# A nanobody interface with an archaeal molybdopterin oxidoreductase

The target was a molybdopterin oxidoreductase from Archaea, possibly a single domain of it: MKNEIICISCPLGCYLTVNHNQNKLKNVIGNRCSLGLNYAKKEILNPERTLTTTVKVSNGNLPLVSVKTSQPIPKNKIFSAMKLLAKIKIDAPVEIGEKIIQNIFDTNANVIATKNIIKMKK

The starting binder was a nanobody (VHH) of 118 residues: QVQLQESGGGLVQAGGSLRLSCAASGYTFSTYTLGWYRQAPGKEREFVAAIFPLGNTKYADSVKGRFTISRDNAKNTVYLQMNSLKPEDTAVYYCAAARGYTLDFKYWGQGTQVTVSS

Folding the sequences together gives this model.
Amino acid sequence: MKNEIICISCPLGCYLTVNHNQNKLKNVIGNRCSLGLNYAKKEILNPERTLTTTVKVSNGNLPLVSVKTSQPIPKNKIFSAMKLLAKIKIDAPVEIGEKIIQNIFDTNANVIATKNIIKMKK
Amino acid sequence: QVQLQESGGGLVQAGGSLRLSCAASGYTFSTYTLGWYRQAPGKEREFVAAIFPLGNTKYADSVKGRFTISRDNAKNTVYLQMNSLKPEDTAVYYCAAARGYTLDFKYWGQGTQVTVSS
């Protein structure tokens, strides 16, 4: 398989041609330094994405709180992360920046709240 | 006011077994991570085991295979089954709770003494 990407690791913006077979890198053409090679490896072999979603909240002014991963996590762990987060419920109040999950799937990323949720009086 | 109270500590011979309990009151901990820590004299408090809200567990390497953490959400209680006890397991054992799926324990019990004689 062949992909053409622009390296964004430095201001040069090298135009890279990446040849690969599934998850195995065959070669990279067009890089001027190791940054371009490393960029191609990461994007093709080990893609990462920031996950944003919601978590259920009990006793809050809203039934859900928005959350995100504190850093990108491997793309192949996104589905598992979504499944786990769909099962989780936390009690209000929730504060912006509060850790909901620590070190999700050993990625060193936390899942943090991105909104305040105040506790509802019953 | 959230309170944690450990029980089940005592004196036991090496190779023996002991089951610790920790009852929570003042709030329901079903959405909390529950755990056990221990502190031997002159040492820092160390992690022993944790059980997360969905039932998955984590253990310190020194206790894997010998200790089992469990929880009963209906009784608001966490347990630590300790088998094949060694003198180095002698410590004050503390029950703890943290919000969500974290090990940021903010609620602590008073501790229960476990003494393992050789």

The site comprised two strand segments of the target, Ile88 to Asp91 and Ile100 to Gln102, together with the loop between them and the end of the preceding helix. The binder's CDR3 lay along the second segment and reached the loop, while CDR1 touched the target's Lys89 and CDR2 its Lys87. Residues are numbered sequentially along each chain, without an antibody numbering scheme.

All structures and binding effects described here were computed, not measured. Each mutant was compared with the parent, meaning the best design up to that point.

## The CDR2 and CDR3 margins of the site

The edit P53Q replaced the binder's Pro53, a CDR2 residue with no consistent contact with the target. The sequence containing P53Q was predicted to bind the target much more tightly, and it became the parent. Gln53 lay against the target's Ile88 and formed a hydrogen bond to the backbone of Lys89. Glutamine probably suited this strand because its methylene groups can cover a hydrophobic neighbour while its amide reaches an exposed backbone group.

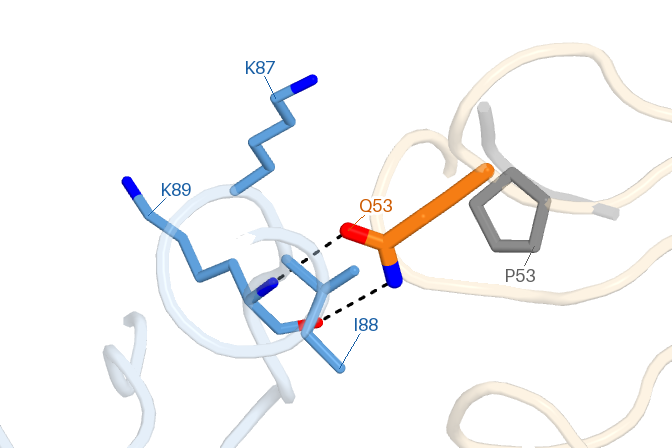
P53Q is shown beside the target's Lys87, Ile88 and Lys89, with the old side chain in gray, the new one in orange and target residues in blue. Each close-up shows one of several predicted models, with close polar atoms joined by dashes; a bond that most other predictions lack is treated as absent in the text.

In CDR3, D104H removed the binder's Asp104, which formed a salt bridge with the target's Lys99. For this variant, binding was expected to be far weaker than the parent's. His104 only grazed the target's Gln102, and the binder's Thr102 gained a hydrogen bond to Gln102 but stopped packing against it and Lys99. The likely cost was the loss of a negative charge opposite the lysine.

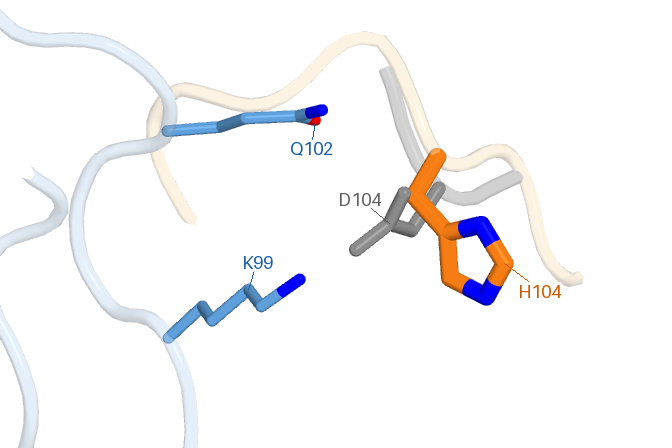
D104H is shown with the target's Lys99 and Gln102.

Q53L put leucine in place of the binder's Gln53, which touched the target's Ile88 and the Lys89 backbone. In this model, the edit left the binder much worse at binding the target. Leu53 still met Ile88, but its side chain could make no hydrogen bond. The binder's Leu54 also lost contact with Ile88, and its Arg99 with Ile90, suggesting that the polar link had helped to seat other residues.

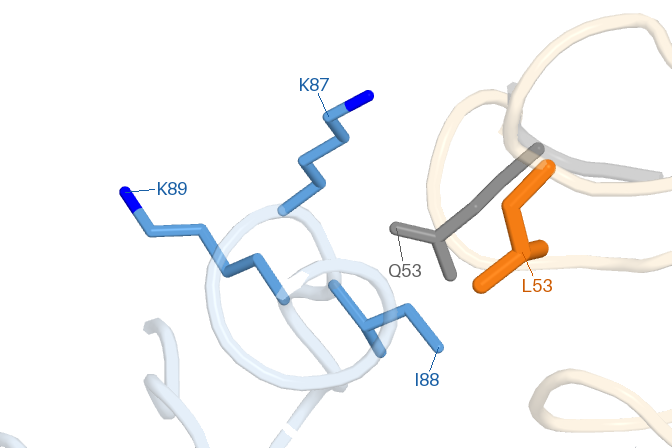
Q53L is shown with the target's Lys87, Ile88 and Lys89.

## CDR3 against the target's Lys99 and Gln102

T102K lengthened the binder's Thr102, which rested on the target's Lys99 and Gln102, and added a positive charge. With T102K, the binder was predicted to bind far less tightly. Lys102 kept that packing and added a hydrogen bond to the Lys99 backbone, but the salt bridge from the binder's Asp104 disappeared. A long cationic side chain beside the target's lysine may have disturbed the pairing.

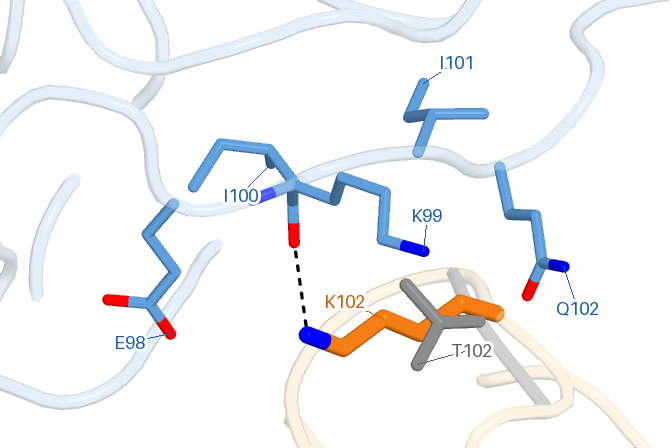
T102K is shown with the target's Glu98, Lys99, Ile100, Ile101 and Gln102.

T102P exchanged the same threonine, with its contacts to Lys99 and Gln102, for proline. The computed affinity fell steeply. No reliable binding geometry emerged, so new contacts could not be assigned. Proline restricts the main chain and may have distorted a stretch in which the binder's Tyr101 and Leu103 both made backbone hydrogen bonds to the target.

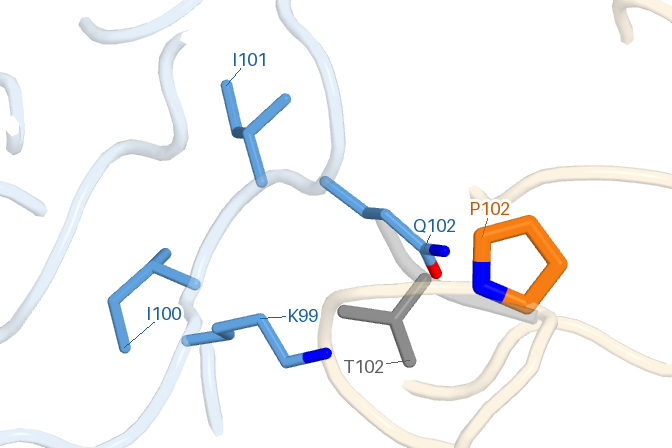
T102P is overlaid on the parent's pose, with the target's Lys99, Ile100, Ile101 and Gln102.

## CDR1 and CDR3 around the target's Asp91

Y27R changed the binder's Tyr27, a CDR1 residue that only brushed the target's Lys119. The prediction was that Y27R left the binder holding the target less tightly. Arg27 came marginally into contact with the target's Asp91 without forming a salt bridge. Such faint contacts did not explain the decline, although the tyrosine may have supported the shape of its own loop.

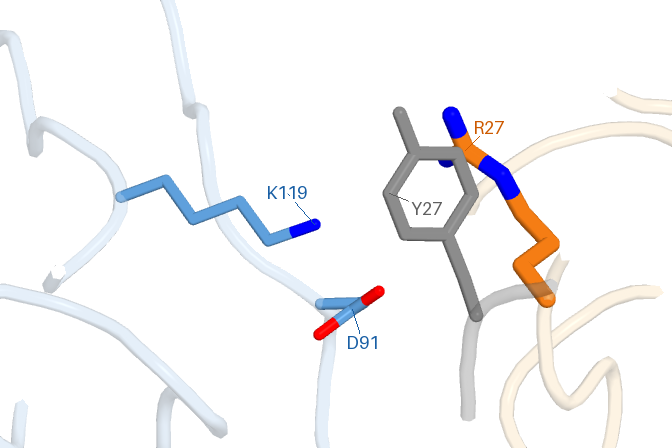
Y27R is shown with the target's Asp91 and Lys119.

R99M replaced the binder's Arg99 in CDR3. This arginine lay on the target's Ile90, hydrogen-bonded to the backbones of Asp91 and Pro93, and formed a salt bridge with Glu98. The sequence containing R99M was predicted to bind much more loosely. The mutant could not be placed on the target with confidence. Methionine retains much of arginine's length but none of its charge or donor groups, which this oxygen-rich part of the target probably required.

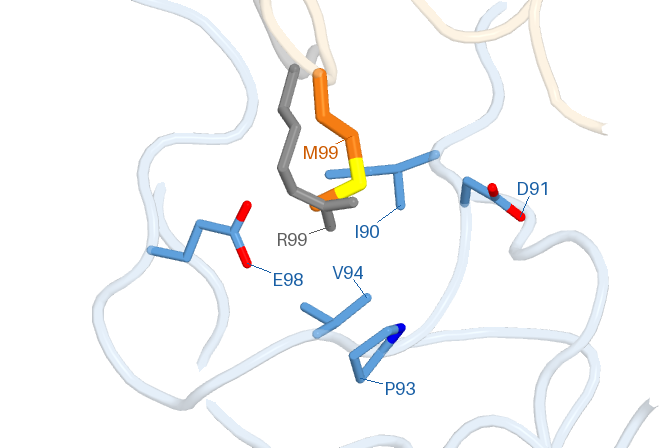
R99M is overlaid on the parent's pose, with the target's Ile90, Asp91, Pro93, Val94 and Glu98.

Y32W enlarged the binder's Tyr32 in CDR1, which made only glancing contact with the target's Asp91. For the Y32W variant, binding was expected to be weaker than the parent's. Trp32 remained just as peripheral. Elsewhere in the binder, Thr31 gained a hydrogen bond to Asp91, and Thr102 gained one to the target's Gln102 while losing its packing on Lys99. The larger ring may have shifted the loops, but these mixed changes offered no clear explanation.

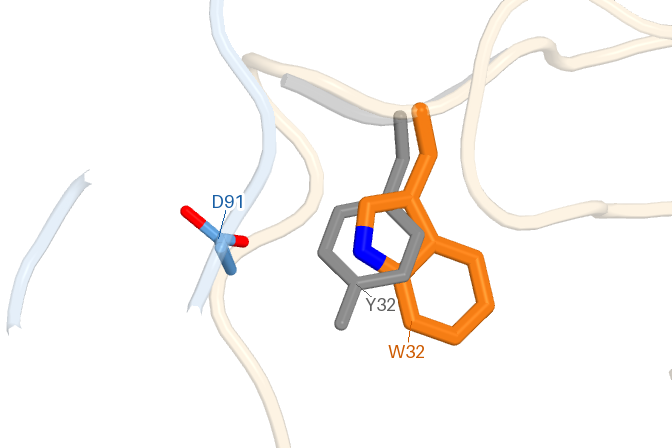
Y32W is shown with the target's Asp91.

## CDR3 along the target's strand and loop

L103V shortened the binder's Leu103, whose backbone was hydrogen-bonded to the target's Gln102. In this model, L103V made the binder far worse at binding. Val103 kept the same hydrogen bond, so the contacts did not account for the result. Branching closer to the main chain may have altered how CDR3 packed against the rest of the nanobody.

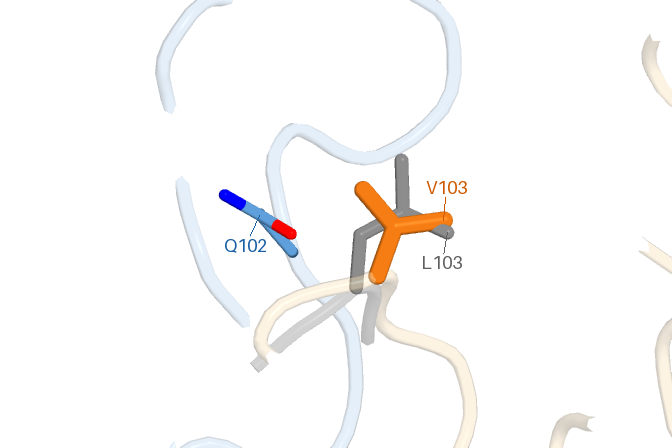
L103V is shown with the target's Gln102.

R99I substituted isoleucine for the binder's Arg99, the partner of the target's Ile90, Glu98 and the Asp91 and Pro93 backbones. With R99I, the binder was predicted to bind much less tightly. As with methionine, no dependable pose was found. Both results suggested that a hydrophobic side chain could not stand in for the polar interactions of the guanidinium group.

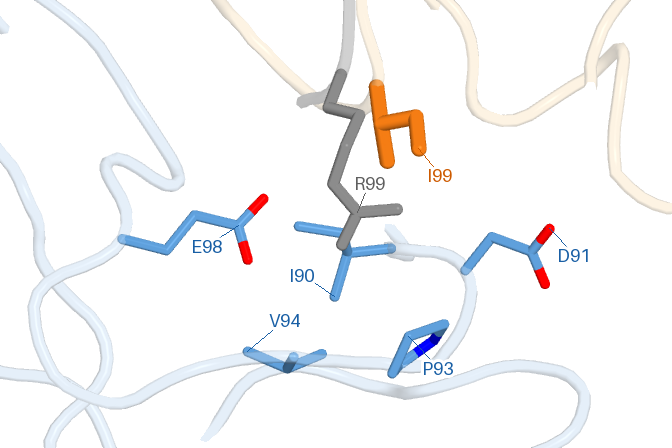
R99I is overlaid on the parent's pose, with the target's Ile90, Asp91, Pro93, Val94 and Glu98.

Y101W enlarged the binder's Tyr101, whose ring sat on the target's Leu84, Ile88 and Ile101 while its main chain paired with those of Ile100 and Gln102. The modelled affinity rose, and this mutant, carrying P53Q + Y101W, became the parent. Trp101 kept the same partners and backbone hydrogen bonds. The contacts alone therefore did not explain the gain, but the broader indole plausibly covered the hydrophobic patch more fully.

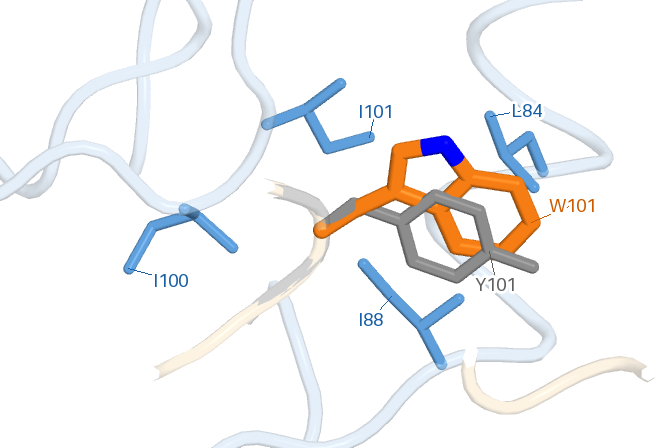
Y101W is shown with the target's Leu84, Ile88, Ile100 and Ile101.

## The two strand segments and their flanks

Q53W placed tryptophan at the binder's position 53, where glutamine contacted the target's Ile88 and bonded to the Lys89 backbone. According to the prediction, the edit left the binder holding the target far less tightly. Its placement on the target was uncertain. The rigid, bulky indole was probably unable to reproduce the hydrogen bond made by the slender glutamine.

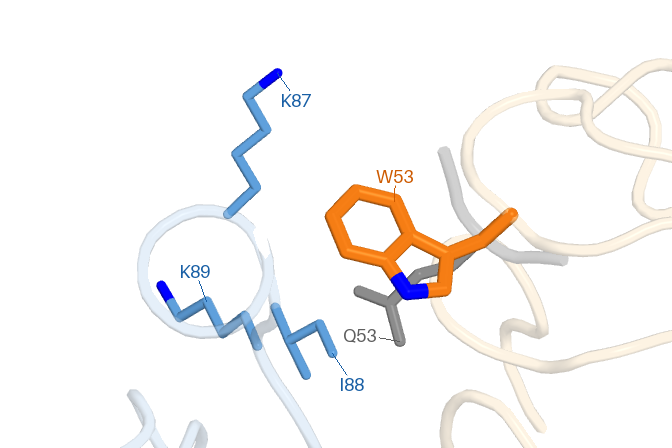
Q53W is shown with the target's Lys87, Ile88 and Lys89.

T102W introduced tryptophan in place of the binder's Thr102, which lay against the target's Lys99 and Gln102. The sequence containing T102W was predicted to bind far more loosely. It too lacked a trustworthy pose. Taken with the lysine and proline mutants, this suggested that the position needed a compact residue compatible with the neighbouring backbone pairing.

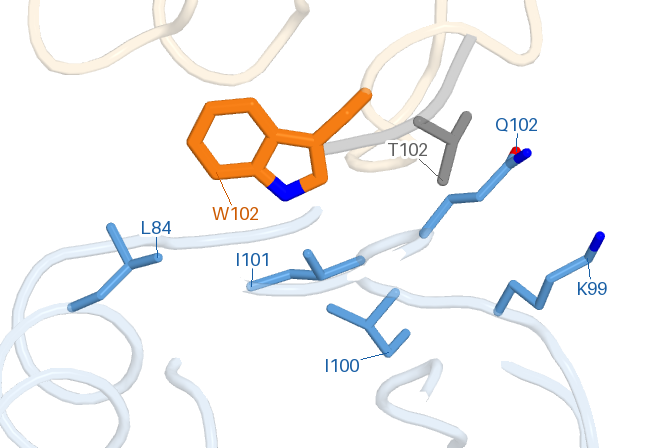
T102W is shown with the target's Leu84, Lys99, Ile100, Ile101 and Gln102.

D104E added a methylene group to the binder's Asp104, the salt-bridge partner of the target's Lys99. For this variant, binding was expected to be weaker than the parent's. Glu104 nevertheless kept the salt bridge, packed against Lys99 and the target's Gln102, and hydrogen-bonded to the latter. The richer contacts did not explain the decline, which may have reflected the cost of ordering a longer side chain. The penalty was milder than that of histidine in the earlier parent, consistent with a role for the charge.

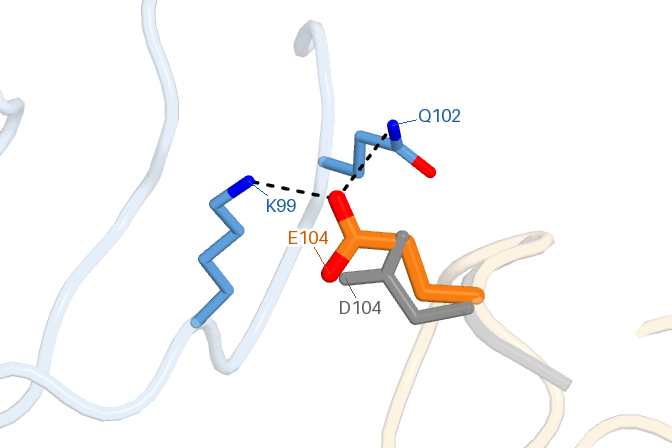
D104E is shown with the target's Lys99 and Gln102.

In CDR1, T28I replaced the binder's Thr28, which touched the target's Asp91 and hydrogen-bonded to it and to Asn59. In this model, T28I left the binder worse at binding the target. Ile28 still rested on Asp91, but the hydrogen bonds were gone. The threonine hydroxyl probably suited these polar partners better than a purely hydrocarbon group.

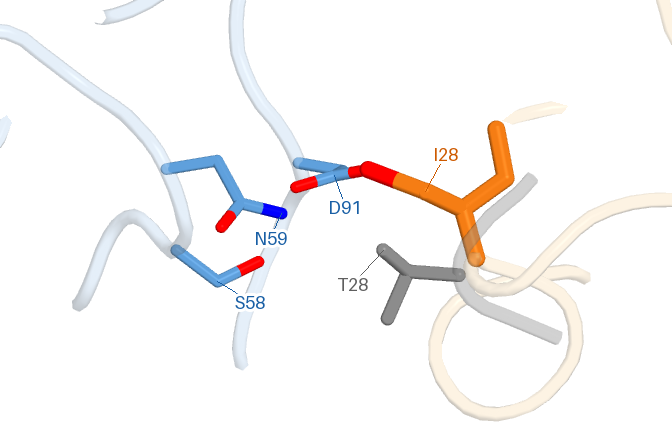
T28I is shown with the target's Ser58, Asn59 and Asp91.

Q53L was also made in the parent carrying Trp101, again removing the glutamine that met the target's Ile88 and Lys89 backbone. With this edit, the binder was predicted to bind less tightly, though by a smaller margin than before. Leu53 kept the Ile88 contact without the hydrogen bond, and the binder's Arg99 again lost its packing on Ile90. The recurrence supported the inference that the amide mattered beyond simple packing.

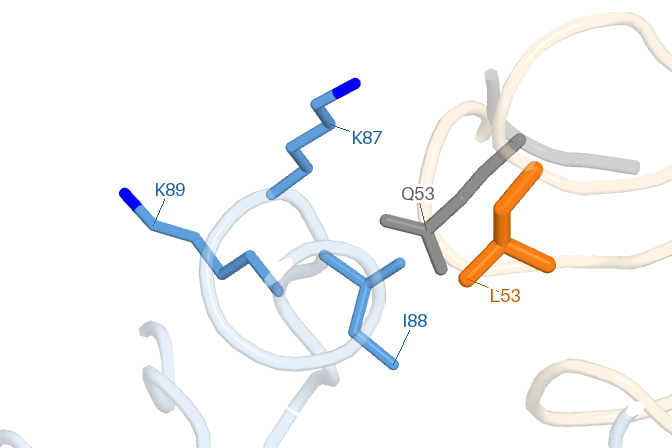
Q53L in the Trp101 parent is shown with the target's Lys87, Ile88 and Lys89.

## What the target asked of a binder

The best design carried P53Q + Y101W: QVQLQESGGGLVQAGGSLRLSCAASGYTFSTYTLGWYRQAPGKEREFVAAIFQLGNTKYADSVKGRFTISRDNAKNTVYLQMNSLKPEDTAVYYCAAARGWTLDFKYWGQGTQVTVSS

It was predicted to bind far better than the starting nanobody, and its interface was modelled with confidence.

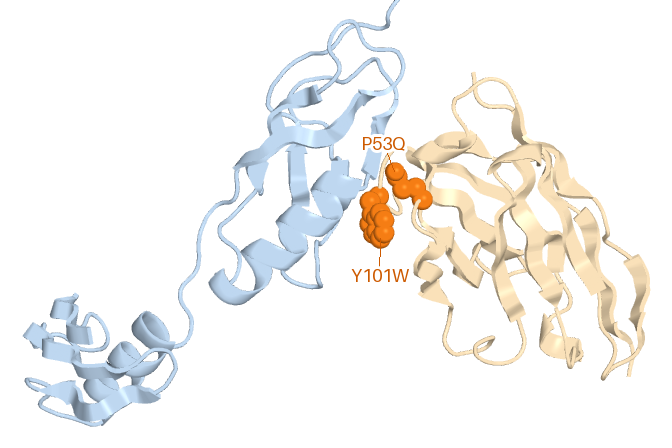
The whole final complex is shown with the target in pale blue, the binder in pale orange and the side chains that differ from the start as orange spheres.

The predictions favored a CDR3 that paired its backbone with the target's Ile100 and Gln102 and laid a large aromatic residue, preferably Trp101, over Leu84, Ile88 and Ile101. Around it, they favored the binder's Arg99 for the target's Glu98 and nearby backbone oxygens, a compact Thr102, leucine over valine at 103, and the short acidic Asp104 opposite the target's Lys99. Outside CDR3, they favored hydrogen-bonding side chains: Gln53 for the target's Lys89 backbone and Thr28 for its Asn59 and Asp91.

The predictions disfavored hydrophobic replacements at binder positions 28, 53 and 99, lysine, proline or tryptophan at 102, and histidine or glutamate at 104. Even the peripheral Tyr27 and Tyr32 were better retained than changed to arginine and tryptophan, respectively. Added bulk was favored only at position 101, over the target's hydrophobic patch, and extra hydrogen bonds elsewhere did not by themselves ensure better predicted binding.